A minibinder for 5-carboxymethyl-2-hydroxymuconate delta-isomerase

A leucine on one helix of the target lies where both helices of the binder meet its surface. The target is 5-carboxymethyl-2-hydroxymuconate delta-isomerase from Pseudomonadota, and the binder is a 63-residue minibinder. All structures and outcomes here are computed, and none is confirmed by experiment.

Target sequence: MPHFITECTDNIRQQAQLPALFAQVSLLLAGSGLFPLGGIRSRAHWIDTWQMADGRHEYAFVHMTLKIGHGRTPDQLQPVMNDLFALIKTHFAPLMAERYLALSLAVEELPEVLNFKQNNVHALFRKD

Starting binder: SALEESKRQQIAHAKKSFGTFLRYYRAAKAEAESGEELEDLERDKKAMTAMYLASLEALRALQ

Structure prediction before any mutation:
């Protein structure tokens, strides 16, 4: 049930090329064996009103959050999350070379209780 | 160029991700004890292969 959420300043809408990033994120997470493919969902939220630092340049940022289910250990997660941020840096490297850009990733665990799910997409890929 | 280097590195990331899956696939296939396990595993491989190929197409098209 991973949610990969991007909050992006609108001034990079064309250059961010997020569909390519999302495909790579899905491949990494599903390929790791820790996350079922049918649960992986990625999205973009474009920000039209923001301020960054002193506001004196055409700053941009992409703040990313990966929300995951309960039950994985830090030892299981750390290598995959290191690879995830490496992938993110690689994707944005051309844009970072051309403009002021901040990237951040936070990984959040959703609670074990008060966490409700129903997803019939799983039936397309794996039984479990 | 920065774009072309990024494309090469992203392709390398995709290959690594798919390679990790293939190592799992081969081990699981060798240990499978039922037709249902084999069917599930082949379904996984089909989906992961399609995703990998689609990822390569998208990466080559990056501007």

Each variant is made from the running best, initially the starting binder, and compared with it. Substitutions always refer to the binder.

Would Y24R help or hurt the interaction with the target?

Prediction: Help, by a large margin. Tyr24, on the binder's first helix, hydrogen-bonds to target Arg126, whereas arginine lies against target Ser32 and Gly33. Its flexible chain may fit these small residues at a helix end better than a rigid ring can. This variant becomes the running best.

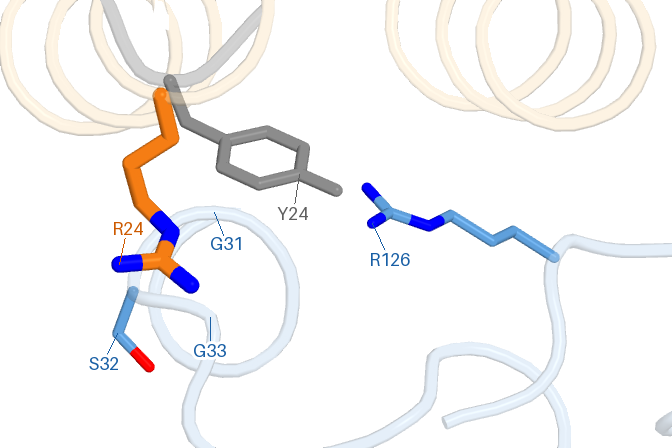
Y24R, with the old side chain gray, the new one orange, and target Gly31, Ser32, Gly33 and Arg126 blue. In every panel, a dashed line is a polar contact in that particular model; the description keeps to bonds found in a majority of the models.

Does R43M make this a better or a worse binder?

Prediction: Neither; it stays comparable. On the binder's second helix, Arg43 rests against target Phe125, while methionine meets target Lys127. Binder Glu39 gains a salt bridge to that lysine and binder Asp40 a hydrogen bond to its backbone, without net benefit. Arg43 stays.

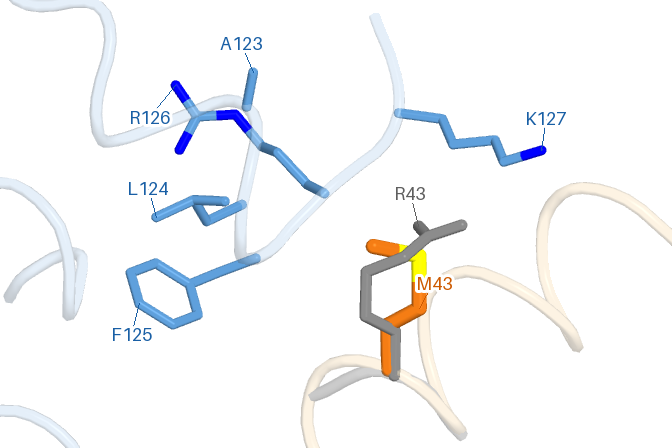
R43M beside target residues Ala123 to Lys127.

Briefly: A14Y and binding?

Prediction: Impairs it severely. Ala14, on the binder's first helix, only grazes target Gln24 and Leu27. Tyrosine presses against both and Ala23, but binder Gln10, Leu59 and Leu62 lose contact with target Thr90, Gln24 and Gln17, respectively. The ring probably wedges the surfaces apart, and it is discarded.

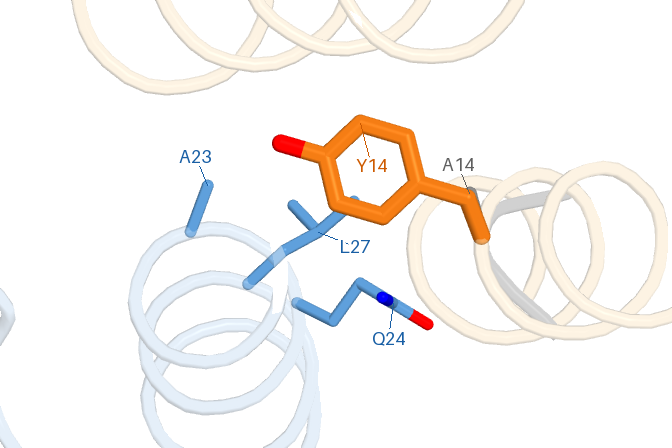
A14Y with target Ala23, Gln24 and Leu27.

Would K16R help or hurt the interaction?

Prediction: Neither, really. Lys16, on the binder's first helix, forms a salt bridge with target Asp83. Arginine keeps the charge but finds no lasting contact, which suggests that the bridge contributes little. Lysine remains.

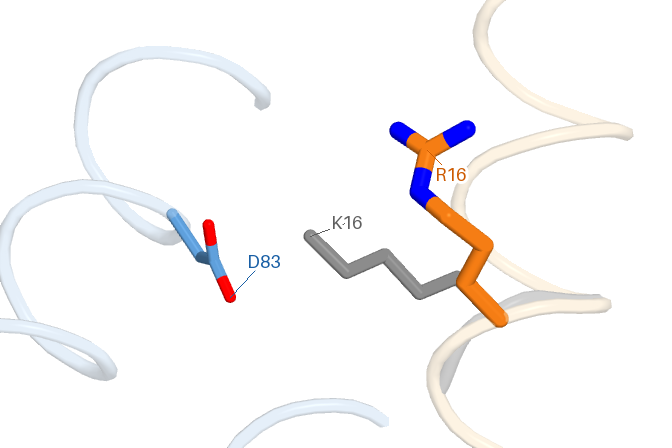
K16R and target Asp83.

Is the binder better or worse with H13D?

Prediction: Neither; it is much the same. His13, on the binder's first helix, lies against target Ala86, Leu87 and Thr90 and hydrogen-bonds to the threonine. The shorter aspartate hardly reaches this patch, and binder Lys16 loses its salt bridge too. The contacts do not explain why this costs so little. His13 is retained.

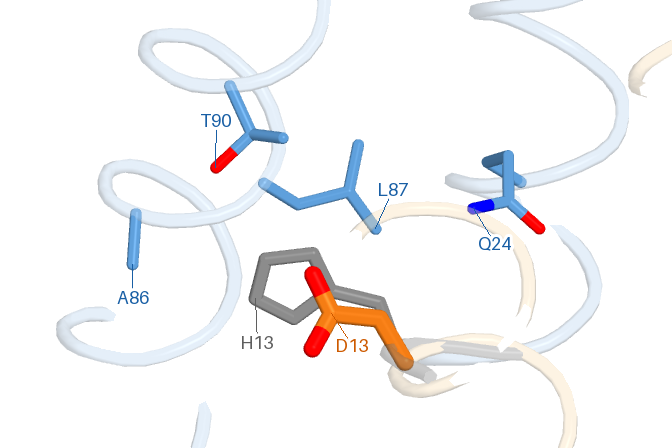
H13D near target Ala86, Leu87 and Thr90.

What does D44Y do to binding?

Prediction: No appreciable effect. Asp44, on the binder's second helix, forms a salt bridge with target Arg126. Tyrosine instead meets target Leu37 and Phe125, perhaps trading a charge pair for nonpolar contact of similar worth. The running best is unchanged.

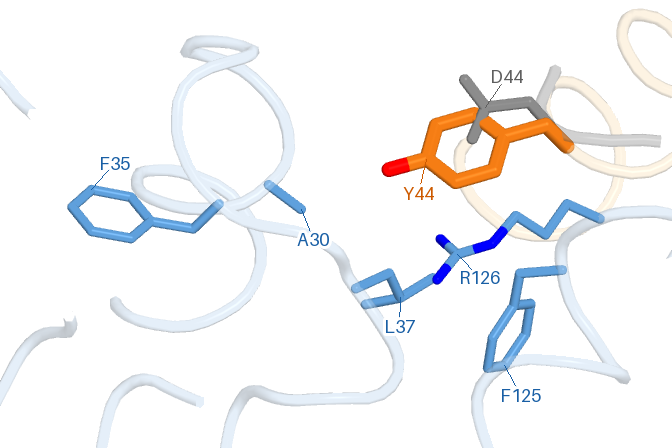
D44Y among target Leu37, Phe125 and Arg126.

Would A58L help or hurt the interaction with the target?

Prediction: Help. Ala58, late in the binder's second helix, has no consistent target partner. Leucine reaches target Ala20, and covering that small nonpolar side chain plausibly accounts for the gain. A58L joins the running best.

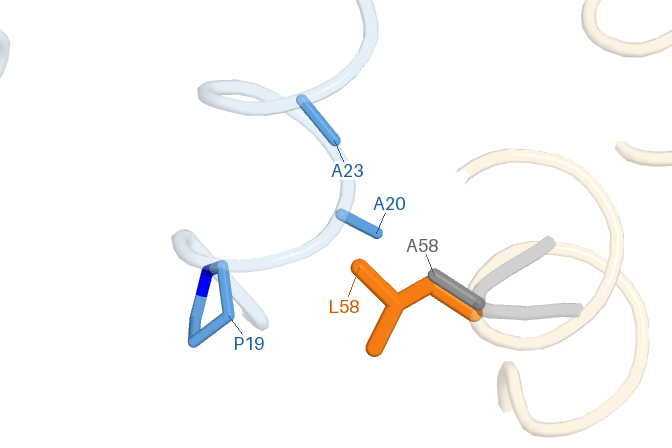
A58L facing target Pro19, Ala20 and Ala23.

Do K16V and L41D together make a better or a worse binder?

Prediction: A far worse binder. Beforehand, binder Lys16 pairs with target Asp83, and Leu41, on the binder's second helix, has no stable target contact. The variant cannot be placed reliably, so its contacts are unknown. Valine and aspartate both suit helices poorly, and a charge at position 41 might disturb the binder's own packing, but the effects cannot be separated. Neither is kept.

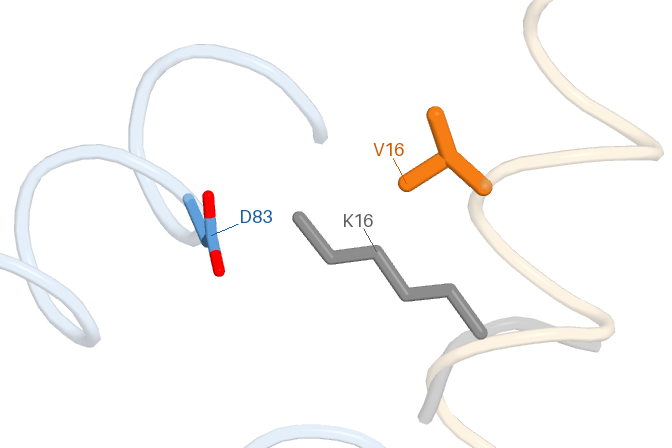
K16V near target Asp83, with the variant laid onto the earlier design's pose.

Briefly: H13Y and binding?

Prediction: No real effect. Tyrosine covers target Ala86, Leu87 and Thr90 as histidine does, but without the hydrogen bond to Thr90. That bond appears dispensable, and His13 stays.

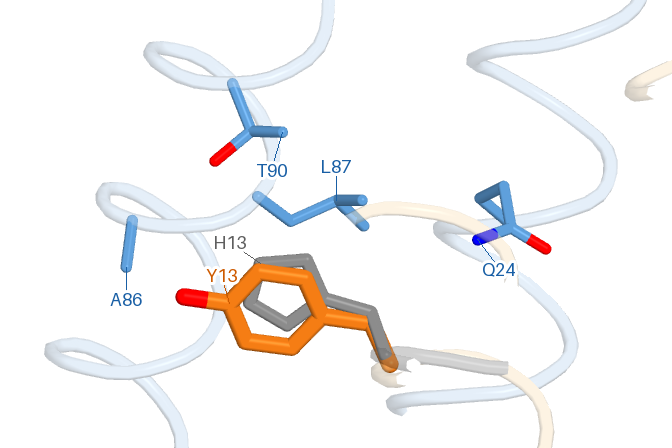
H13Y beside target Ala86, Leu87 and Thr90.

Would K16A help or hurt?

Prediction: Neither, really. Alanine gives up the salt bridge to target Asp83 and makes no steady contact in its place. Losing that bridge alone is therefore unlikely to explain the outcome of K16V with L41D. The running best keeps lysine.

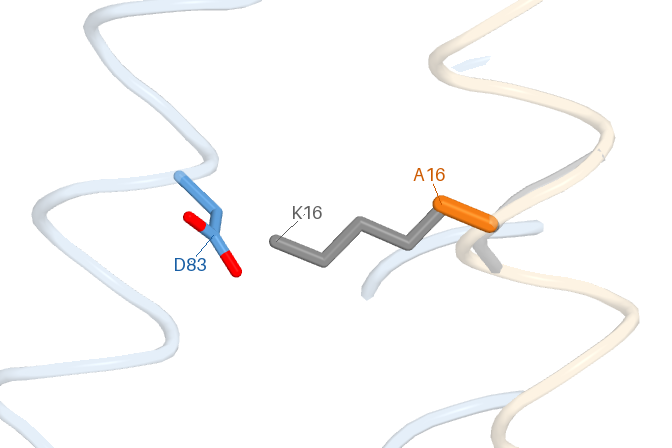
K16A and target Asp83.

Does Q9L turn this into a better or a worse binder?

Prediction: Neither; it stays comparable. At this position on the binder's first helix, glutamine and leucine both lean on target Thr90, so a polar tip seems unnecessary. A new contact between binder Ala2 and target Pro94 brings no evident advantage, and Gln9 remains.

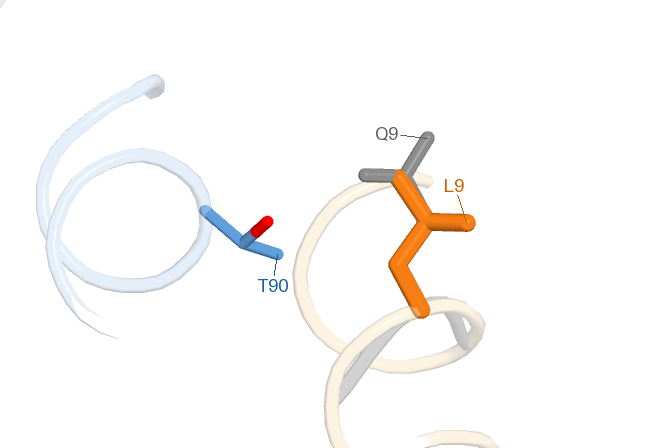
Q9L next to target Thr90.

How does M51L affect binding?

Prediction: Improves it. Met51, on the binder's second helix, touches target Ser26, Leu27 and Leu37. Leucine keeps the first two, and binder Phe18 now also meets target Leu27. The shorter, branched side chain may let the binder settle more closely around that leucine. M51L is carried forward.

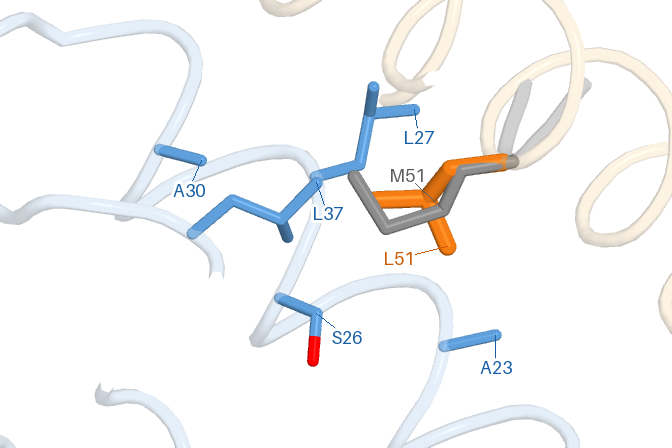
M51L with target Ala23, Ser26, Leu27 and Leu37.

Would S17F together with L59V help or hurt the interaction?

Prediction: Help. Ser17, on the binder's first helix, touches target Leu27, and phenylalanine extends that contact to target Leu28 and Asp83. On the second helix, valine only brushes target Gln24, where Leu59 sits firmly. Binder Leu51 gains target Ala23, while binder Gln10 loses its hydrogen bond to target His91. Aromatic cover for the target leucines is a plausible cause, although neither substitution is tested alone. Both enter the running best.

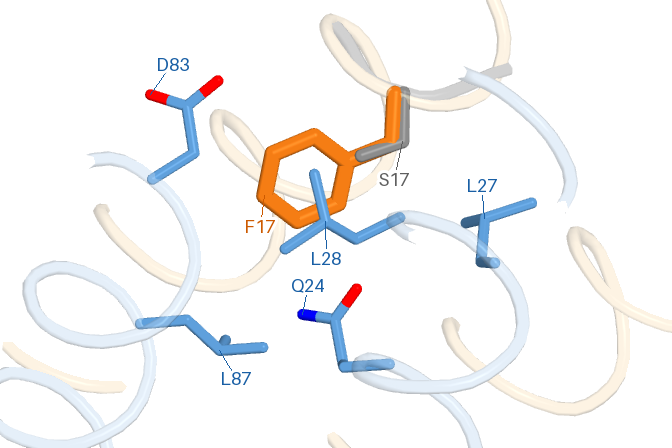
S17F among target Leu27, Leu28, Asp83 and Leu87.

Is the binder better or worse with D40H?

Prediction: Neither; it is about level. Asp40, on the binder's second helix, skims target Phe125, Arg126 and Lys127. Histidine rests on the last two and hydrogen-bonds to the Lys127 backbone, and binder Phe17 picks up target Leu87. Contacts near the target's chain end may be too mobile to add much. Asp40 stays.

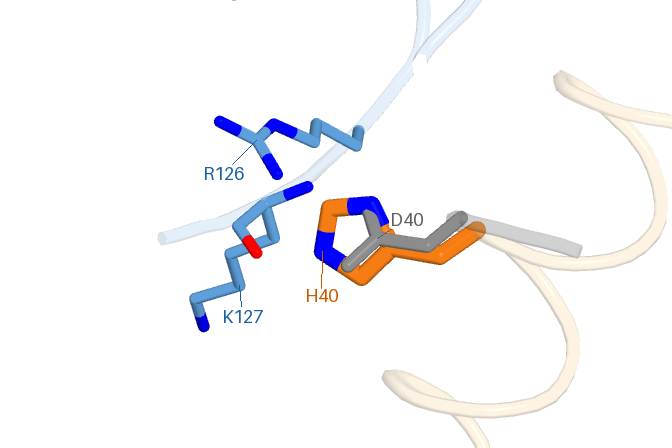
D40H beside target Arg126 and Lys127.

Briefly: A14Y plus Q63Y, and binding?

Prediction: The pair impairs it greatly. Unlike alanine, binder Tyr14 presses on target Gln24 and Leu27 and hydrogen-bonds to the backbone of target Ala20. At the binder's tail, Tyr63 keeps the backbone hydrogen bond to target Gln17 and adds packing there, while binder Phe17 gains target Leu87. However, binder Gln10 loses its backbone hydrogen bond to target Gln24 and its contact with Thr90, and binder Leu62 leaves target Ala20. The resemblance to A14Y alone points to crowding at position 14. Both substitutions are dropped.

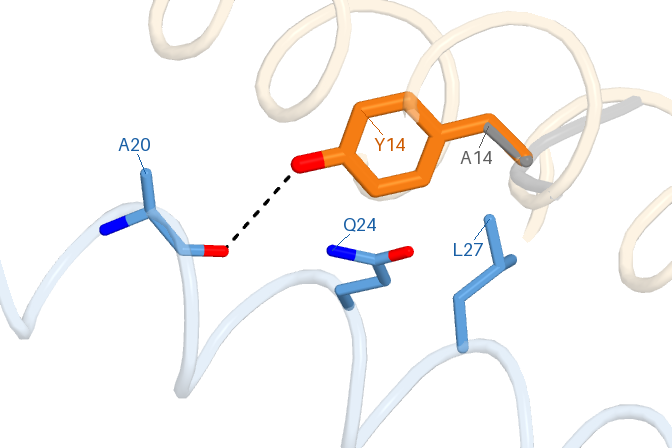
A14Y with target Ala20, Gln24 and Leu27.

Would F21R help or hurt the interaction with the target?

Prediction: Hurt. Phe21, on the binder's first helix, lies over target Gly31. Arginine does too, but binder Arg24 loses a hydrogen bond to that glycine's backbone, and binder Leu51 loses target Ala23. A flat ring probably suits the backbone exposed at glycine better than a mobile, charged chain does. Phe21 is retained.

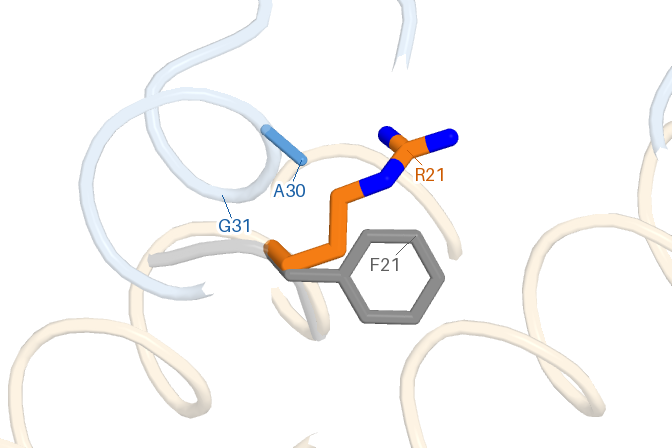
F21R over target Ala30 and Gly31.

Do F18E and R24K make a better or a worse binder?

Prediction: A worse binder. Phe18, on the binder's first helix, sits against target Leu27, which glutamate scarcely reaches. Lysine preserves arginine's contacts with target Ser32 and Gly33 but lacks its hydrogen bond to the Gly31 backbone. The lost nonpolar cover, the lost bond or both could be responsible, and neither substitution is kept.

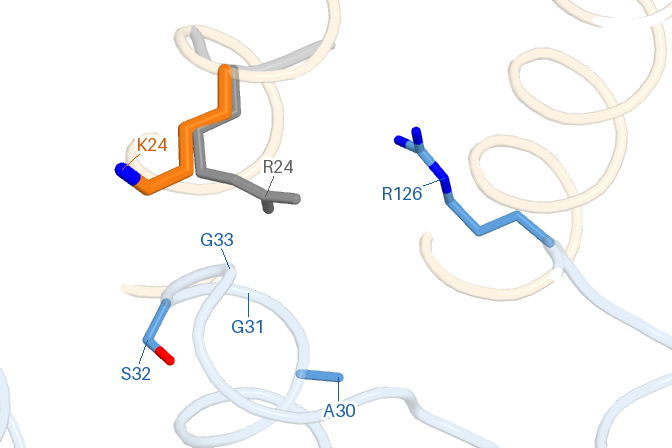
R24K near target Gly31, Ser32 and Gly33.

What does K16R do to binding in the present running best?

Prediction: No effect to speak of. This time arginine preserves lysine's salt bridge with target Asp83. The substitution is neutral with or without the bridge, again suggesting a minor role for it. Lys16 stays.

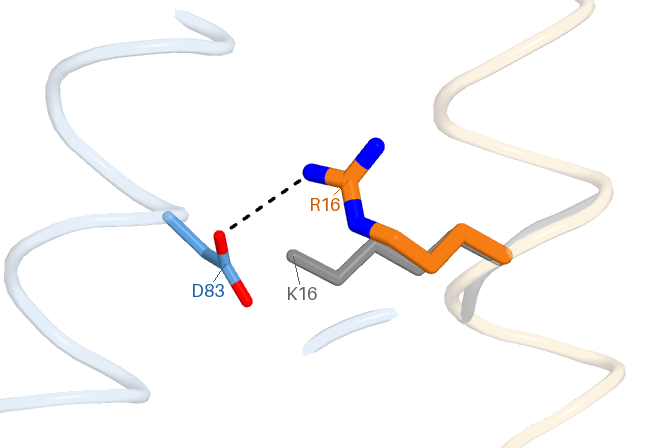
K16R beside target Asp83.

Would A14I help or hurt the interaction?

Prediction: Neither, really. Isoleucine makes fuller contact with target Gln24 and Leu27 than alanine does. Binder Gln10 exchanges its backbone hydrogen bond to target Gln24 for side-chain bonding and packing, and regains its bond to target His91. Binder His13 loses target Leu87 and its bond to Thr90. Moderate bulk seems to be absorbed through offsetting adjustments, and Ala14 remains.

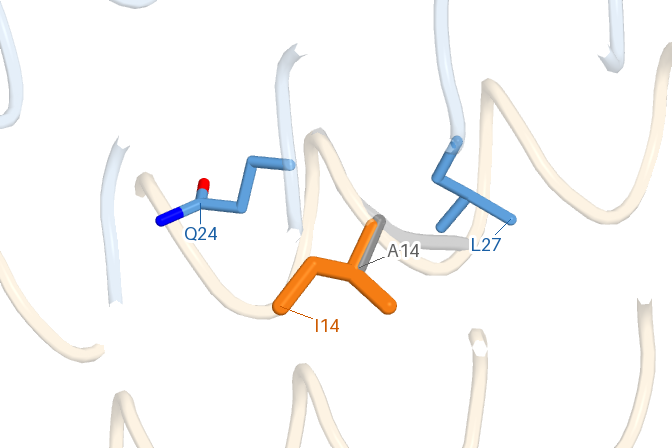
A14I with target Gln24 and Leu27.

The best design overall carries S17F, Y24R, M51L, A58L and L59V, and is predicted to bind far better than the start.

Final binder: SALEESKRQQIAHAKKFFGTFLRRYRAAKAEAESGEELEDLERDKKAMTALYLASLELVRALQ

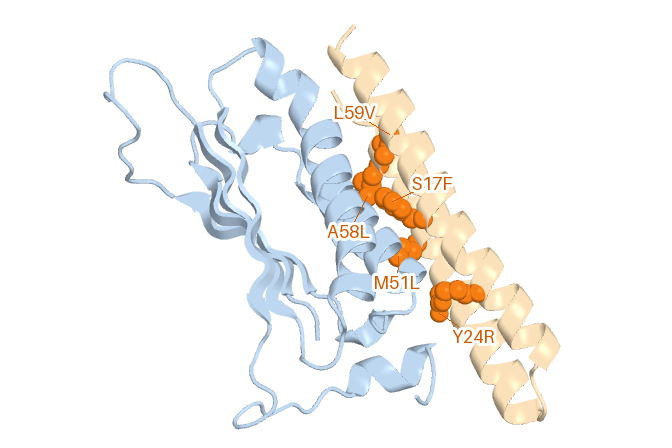
The final complex, with the target pale blue, the binder pale orange and side chains that differ from the start as orange spheres.

The predictions favor nonpolar cover along the target helix from Ala20 to Gly31, centered on Leu27. On the binder, that means leucine at 58 against target Ala20, leucine at 51 against target Leu27, and phenylalanine at 21 over target Gly31. Phenylalanines at binder positions 17 and 18 also appear to suit target Leu27, though the evidence comes from paired substitutions. Where that target helix ends, arginine is strongly favored over tyrosine at binder position 24.

Binder positions 9, 13, 16, 40, 43 and 44 tolerate the single substitutions tried without predicted gain, even when contacts are added. The predictions argue against tyrosine at 14, where alanine or isoleucine fits, against arginine at 21, and against the pairs F18E with R24K and K16V with L41D.